User: My target is a bacterial peptidyl-prolyl cis-trans isomerase. How does the starting nanobody sit on it?

Target: MVTTDSGLQYQDSECGQGPEAASGDLVTVHYTGKLENGETFDSSVGGEPFTFPLGVGQAIPGWDEGVQGMSVGGKRTLTIPPELGYGVAGSPPVIPRNATLIFDIEVFEIQPG

Starting nanobody: EVQLVESGGGLVQPGGSLRLSCAASGFTFSQHFMSWVRQAPGKGLEWVAYISRQSYFTDYVDSVKGRFTISRDNAKKSLYLQMNSLRAEDTAVYYCAAVGPIPWRSANEIVYRGQGTLVTVSS

Structure prediction before any mutation:
Amino acid sequence: MVTTDSGLQYQDSECGQGPEAASGDLVTVHYTGKLENGETFDSSVGGEPFTFPLGVGQAIPGWDEGVQGMSVGGKRTLTIPPELGYGVAGSPPVIPRNATLIFDIEVFEIQPG
Amino acid sequence: EVQLVESGGGLVQPGGSLRLSCAASGFTFSQHFMSWVRQAPGKGLEWVAYISRQSYFTDYVDSVKGRFTISRDNAKKSLYLQMNSLRAEDTAVYYCAAVGPIPWRSANEIVYRGQGTLVTVSS
């Protein structure tokens, strides 16, 4: 378990191989998102993977920081404090106020930016 | 071009049922959370039902819980709303809406909205 200066926590369960994801890259992942109580609020697993531009502010700050440095085949669990997620307001109805989010992420593809 | 085309609205008696459909094109339907929103005459938009990308999460405004069921078929790029036990207060234009998914910063913001389909519940 690593805790960064921002308060983001992460733990790798598998290291990937090859170039690491960096800001500006298009990164394709499968993920499962859970609340701190273990309740799953979303998952891409079993469907199409999720592709997003890393580090450009489209995703929440915890994703933009937490996916950096992952390589294809890597598996990482992010524990995202509210200030790096949806904050005091949350994102009702799915994400309550002041919610810590837990994401299991696996990287499938990285397209350089 | 992005299109969301609603159908299935109409006139129905109280206690009746309708099933709304929404056909989507021009965007990656499976990557969006989807919602039905409605606008009653002289009122603002009210969200009605919400569904996550693979239907892991659904929720409803209290006034329709137990009566309405949201569903989606990602392969057909379609969103549905089954409306049972309809009441006069359900009268509104119903809109299919794509909303920003989690983990986007714009989660739950309407990104695309259709032109709507009118539902009238009257004796």

Reply: All structures and binding effects here are computed, not measured. Numbering runs sequentially along each chain, without an antibody scheme.

The binder's CDR3, from Ile102 to Arg105, lies against a largely hydrophobic site that includes target Phe50, Ile60, Trp63 and Tyr86. In CDR2, Arg53 reaches target Tyr31 and Asp42, while Tyr50 and Phe57 cover target Pro93 and Val94. CDR1 meets target Glu48 and Pro49.

User: Binder Arg105 hydrogen-bonds to the target backbone from Gly57 to Ala59 and rests against target Pro61. In the model, does R105W tighten or loosen the complex?

Reply: It loosens the modelled complex. No reliable pose emerges, so the new contacts are unknown. A rigid indole may fit poorly where arginine offers flexible reach and several hydrogen-bond donors.

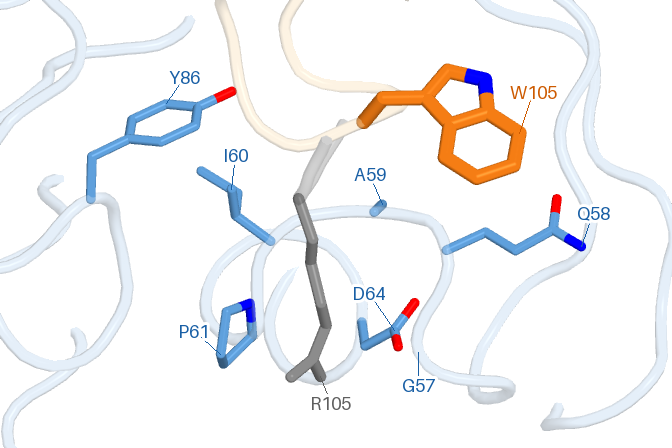
R105W beside target Gly57 to Pro61, with the old side chain gray, the new one orange and target residues blue. Only one of the repeated predictions is pictured each time, with dashes for its possible hydrogen bonds; the description keeps to bonds found in a majority of the models.

User: Binder Phe33 touches target Asp42 and Val94. Is F33H a downgrade?

Reply: Yes, a predicted downgrade. The variant cannot be placed with confidence, but the smaller, more polar ring plausibly covers target Val94 less well.

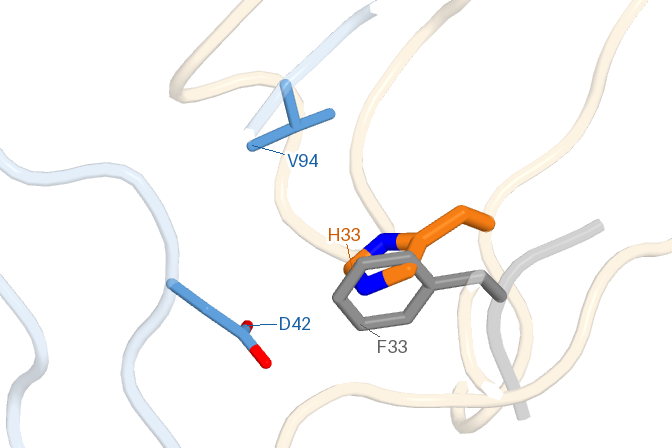
F33H with target Asp42 and Val94.

User: Back at binder Arg105, along target Gly57 to Ala59, how would binding shift with R105I?

Reply: It is not expected to shift. Isoleucine keeps the main-chain bond to target Gln58 and packs against that residue and target Ile60. Aliphatic packing may offset the lost side-chain bonds in a way bulky tryptophan cannot. The starting design remains the incumbent, the best so far.

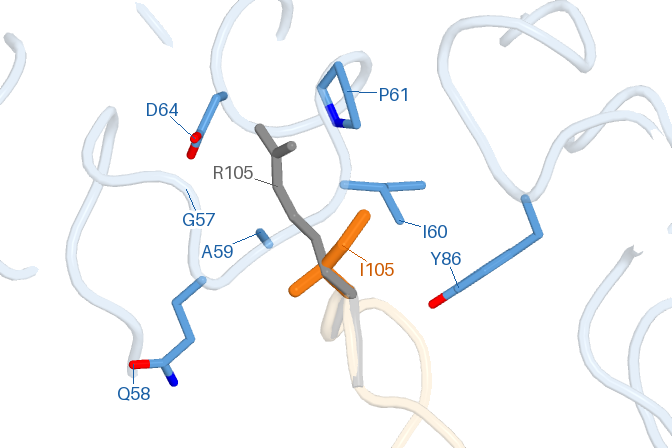
R105I with target Gly57 to Pro61.

User: Binder Gly100 in CDR3 has no lasting target contact. Weaker or stronger with G100R?

Reply: Stronger in the prediction, making this the incumbent. Arg100 has no lasting contact either, but binder Trp104 gains target Phe52 and Pro53, and binder Tyr56 gains target Thr40. The benefit may come indirectly, through loop shape.

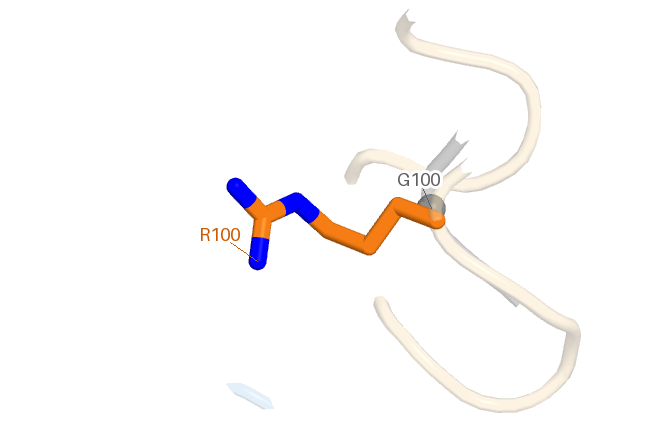
G100R, with no target residue near enough to draw.

User: Binder Trp104 now touches target Phe50, Phe52, Pro53, Gln58 and Ala59. Does W104L give better affinity than the incumbent has?

Reply: No, predicted affinity is about equal, so tryptophan stays. Leucine retains target Phe50 and Gln58, along with the main-chain bond to target Tyr86, and binder Pro103 gains target Phe103. The large ring seems dispensable.

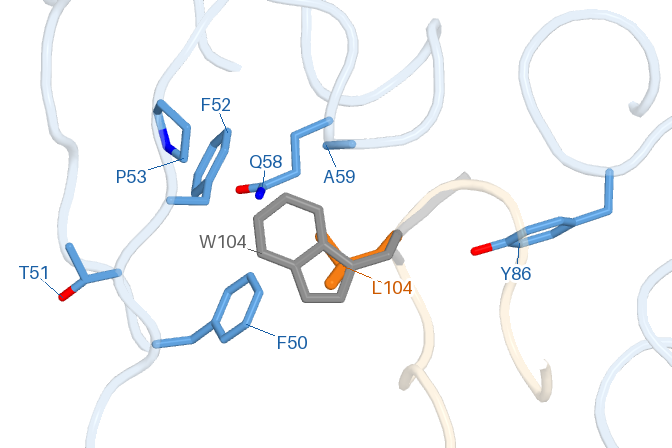
W104L with target Phe50, Phe52, Gln58 and Tyr86.

User: Binder Ala107 rests on target Tyr86. Does A107P tighten or loosen the complex?

Reply: Neither; the modelled complex is about as tight, and alanine stays. Proline adds contact with target Ser91, and binder Arg105 gains a salt bridge to target Asp64, yet these additions bring no evident benefit.

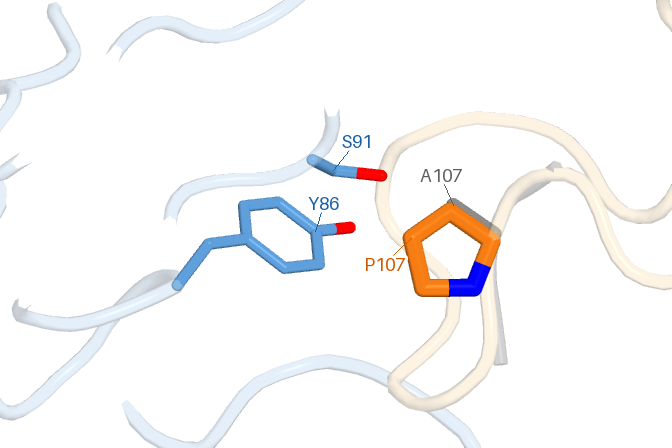
A107P with target Tyr86 and Ser91.

User: Binder Ser52 in CDR2 only grazes target Phe41 and Asp42. Should S52A count as a downgrade?

Reply: No, essentially a lateral move in the model, and serine stays. Alanine grazes the same pair, and although some neighbouring packing is lost, the hydroxyl appears to matter little here.

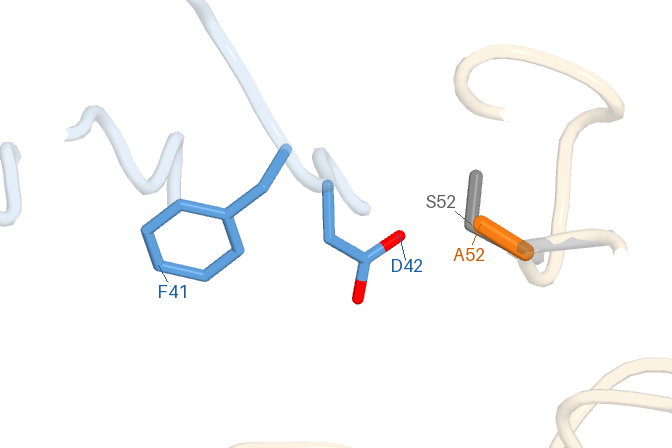
S52A with target Phe41 and Asp42.

User: Binder Pro101 makes no persistent target contact. How would binding shift with P101G?

Reply: It is predicted to strengthen greatly, and P101G joins G100R in the incumbent. The contacts do not explain this: glycine makes no persistent one, and a few disappear elsewhere. Removing proline's backbone constraint may let CDR3 settle with less strain.

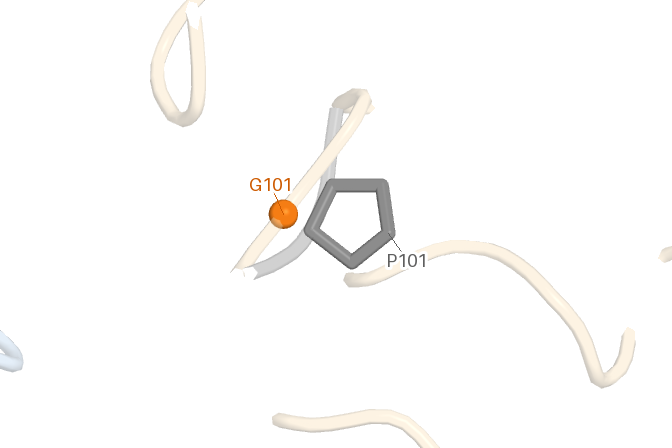
P101G, with no target residue near enough to draw.

User: Binder Ser30 now just brushes target Glu48. Weaker or stronger with S30G?

Reply: Neither, by the computation, so the incumbent stands. Glycine gives up that light contact, which probably contributes little.

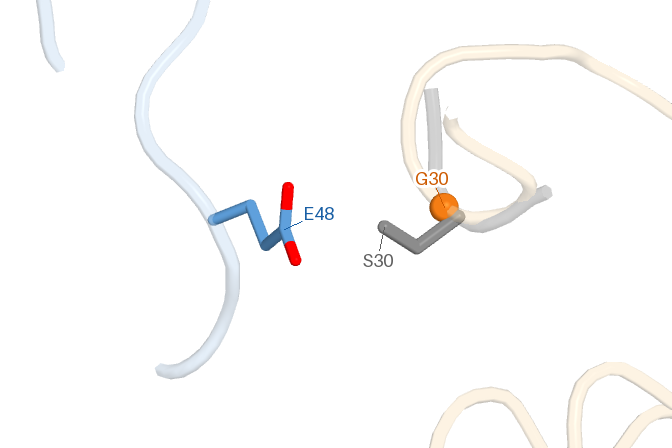
S30G with target Glu48.

User: Binder Ser52 still sits lightly against target Phe41 and Asp42. Does S52D improve affinity?

Reply: No, predicted affinity is poorer. Aspartate presses against both, bringing its negative charge close to that of target Asp42, and binder Gln54 loses its bonds to the target backbone from Ser43 to Val45. Since alanine is tolerated, repulsion, perhaps with crowding, is the likely cause.

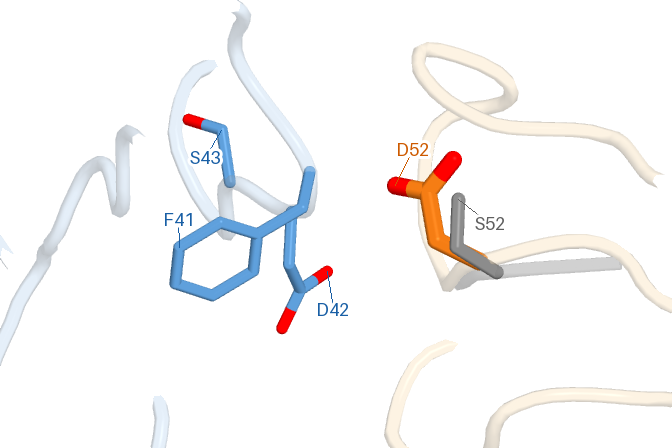
S52D with target Phe41, Asp42 and Ser43.

User: At binder Ala107, against target Tyr86, does A107L tighten or loosen the complex?

Reply: It loosens the predicted complex. Leucine additionally reaches target Ser91 and Val94, but CDR2 loses contacts with target Asp42 and Ser43. Compact alanine and proline both fit, so a longer side chain may nudge the binder out of position.

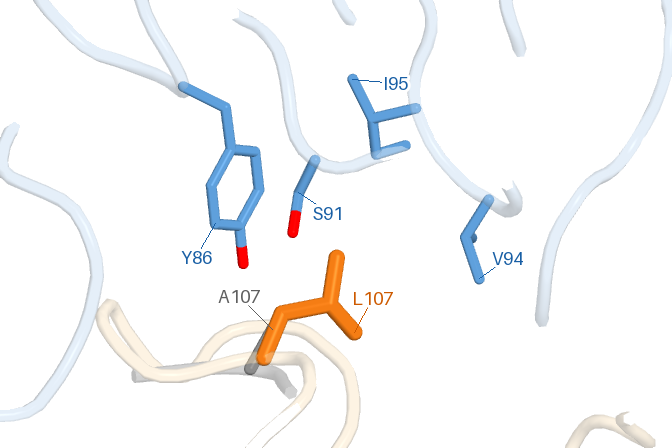
A107L with target Tyr86, Ser91 and Val94.

User: Binder Phe57 lies against target Phe41, Pro93 and Val94. Is F57I a downgrade from the incumbent?

Reply: Yes, a computed downgrade. Isoleucine keeps only target Phe41, and binder Pro103 loses its bond to target Tyr86. A broad aromatic face probably spans this hydrophobic patch better than a branched chain.

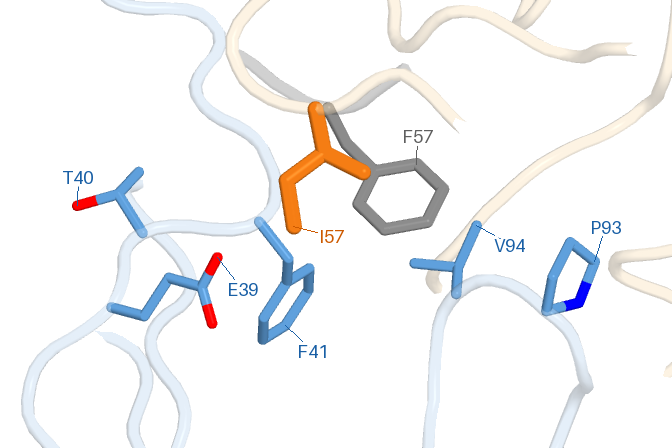
F57I with target Phe41, Pro93 and Val94.

User: Binder Asn108 hydrogen-bonds to the backbone of target Pro92. How would binding shift with N108E?

Reply: It would probably not shift, according to the model, so asparagine stays. Glutamate trades the bond for packing against target Ser91, apparently an even exchange.

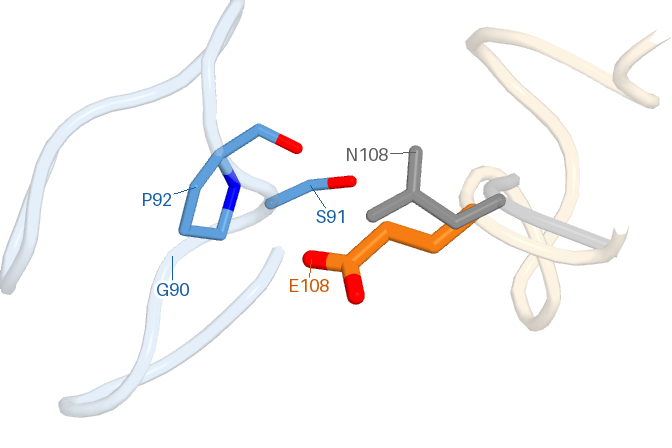
N108E with target Gly90, Ser91 and Pro92.

User: Binder Arg53 has a hydrogen bond to target Tyr31 and a salt bridge to target Asp42. Weaker or stronger with R53K?

Reply: Weaker, as modelled. Lysine keeps both interactions, but neighbouring binder Gln54 loses its bonds to the target backbone from Ser43 to Val45. Charge alone seems insufficient, and arginine's reach and flat guanidinium group may position CDR2 better.

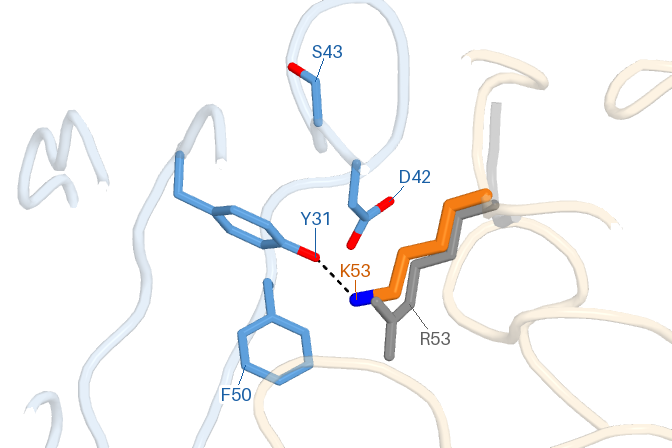
R53K with target Tyr31, Asp42, Ser43 and Phe50.

User: Returning to binder Phe57, on target Phe41, Pro93 and Val94, does F57G give better affinity?

Reply: No, far poorer predicted affinity. Glycine scarcely reaches target Phe41, and binder Gln54 again loses its bonds to the target backbone. The decline from phenylalanine to isoleucine to glycine suggests that covering this patch matters.

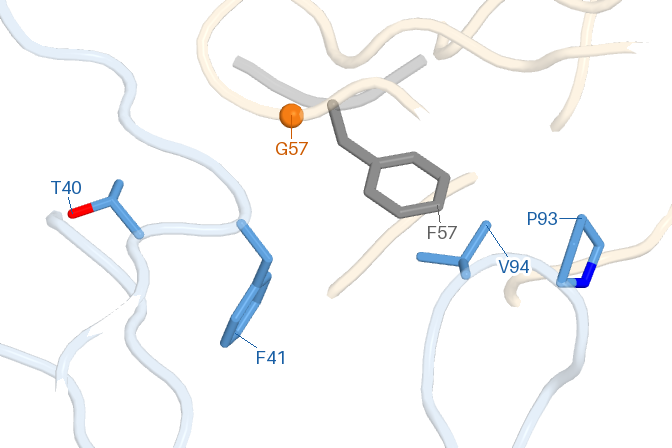
F57G with target Phe41, Pro93 and Val94.

User: Binder Ile102 nestles among target Phe41, Tyr86 and Ile95. Does I102F tighten or loosen the complex?

Reply: It loosens the modelled complex. Phenylalanine keeps those partners and adds target Ser91, Val94 and a main-chain bond to target Tyr31. However, binder Phe33 loses target Val94, and binder Gln54 loses hydrogen bonds. The ring may displace its neighbours.

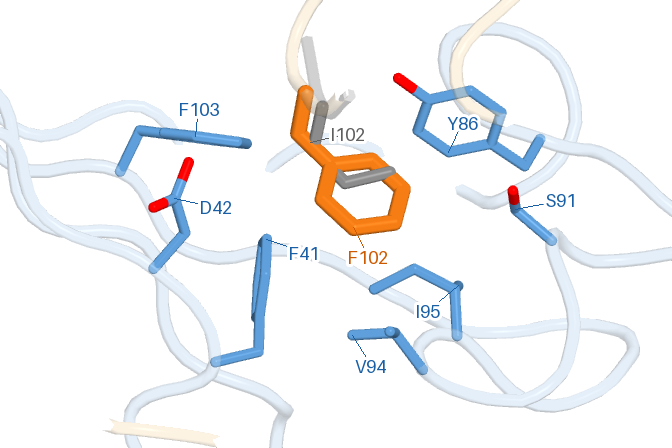
I102F with target Phe41, Tyr86, Val94 and Ile95.

User: Binder Gln31 hydrogen-bonds to the backbone of target Pro49. Should Q31V be considered a downgrade?

Reply: No, the prediction is a lateral move, and glutamine stays. Valine merely skims target Glu48, suggesting that the lost bond is worth little in this design.

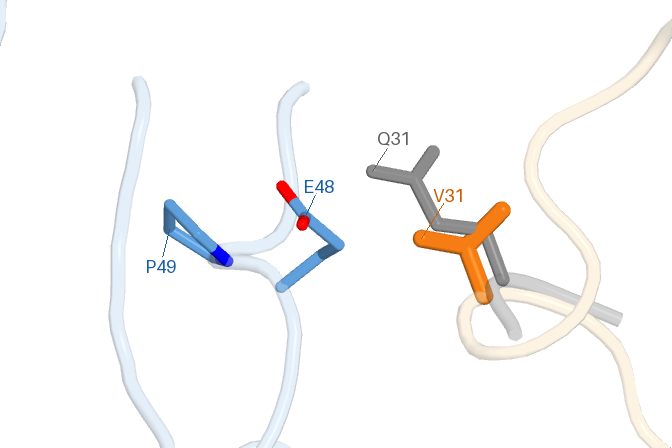
Q31V with target Glu48 and Pro49.

User: With Gly101 in the binder, its Trp104 touches target Phe50, Phe52, Pro53 and Gln58. How would binding shift with W104L in this round?

Reply: It is expected to strengthen, and this variant becomes the incumbent. Leucine packs against target Phe50 and Ala59 and keeps the main-chain bond to target Tyr86. CDR1 gains contacts with target Glu48, Phe50 and Thr51, while binder Phe33 loses its packing and binder Arg53 its salt bridge. The same replacement is neutral before P101G, so a more flexible loop may be what lets leucine seat well.

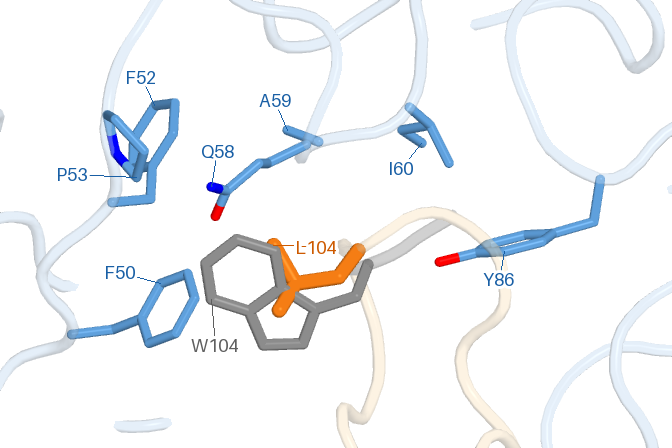
W104L with target Phe50, Gln58, Ala59 and Tyr86.

User: Binder Arg53 now bonds to target Tyr31 and leans on target Phe50. Weaker or stronger with R53M?

Reply: Much weaker in the prediction, with no dependable pose to inspect. Methionine lacks both the charge and the hydrogen-bond donors that lysine partly preserves, which may explain the steeper loss.

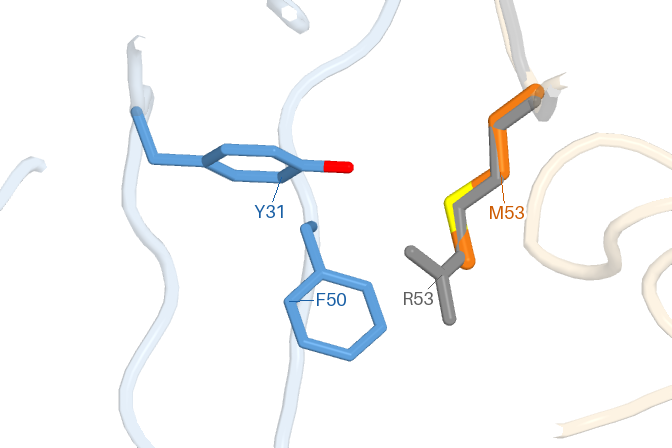
R53M overlaid on the earlier design's pose, with target Tyr31 and Phe50.

User: Which design comes out best overall?

Reply: The one carrying G100R+P101G+W104L, which is predicted to bind far better than the start and has a confidently modelled interface. In this complex, binder Arg100 hydrogen-bonds to the backbone of target Gln58.

Final nanobody: EVQLVESGGGLVQPGGSLRLSCAASGFTFSQHFMSWVRQAPGKGLEWVAYISRQSYFTDYVDSVKGRFTISRDNAKKSLYLQMNSLRAEDTAVYYCAAVRGIPLRSANEIVYRGQGTLVTVSS

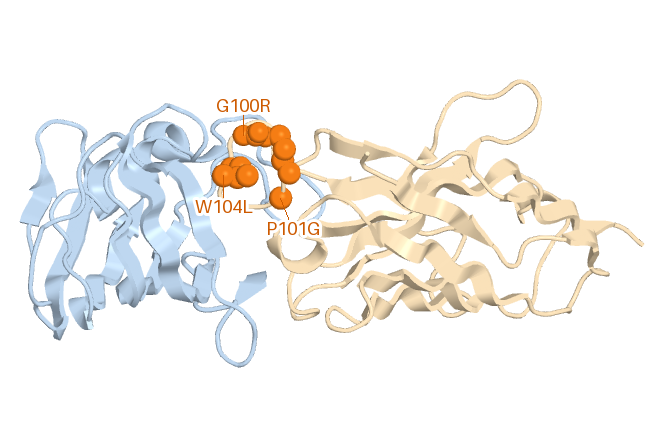
The whole final complex, with the target pale blue, the binder pale orange and the side chains that differ from the start as orange spheres.

User: What does this target want from a binder?

Reply: The predictions favor a CDR3 that sets moderately sized hydrophobic side chains against target Phe50, Trp63 and Tyr86: binder Ile102, Pro103 and Leu104, although Pro103 is never varied. Just before them, Arg100 and Gly101 seem to help mainly by shaping the loop, and leucine's advantage at 104 appears only once Gly101 is present. Binder position 105 accepts arginine or isoleucine along the target backbone.

Outside CDR3, they favor binder Arg53 facing target Tyr31, an aromatic Phe57 over target Pro93 and Val94, a small uncharged residue at binder position 52, and phenylalanine over histidine at 33. Binder positions 30, 31 and 108 tolerate the replacements tried.

They disfavor a large ring at binder position 102 or 105, leucine at 107, a negative charge beside target Asp42, and trimming binder Arg53 or Phe57. Extra contacts alone are a poor guide, because a side chain that touches more of the target can cost its neighbours their fit.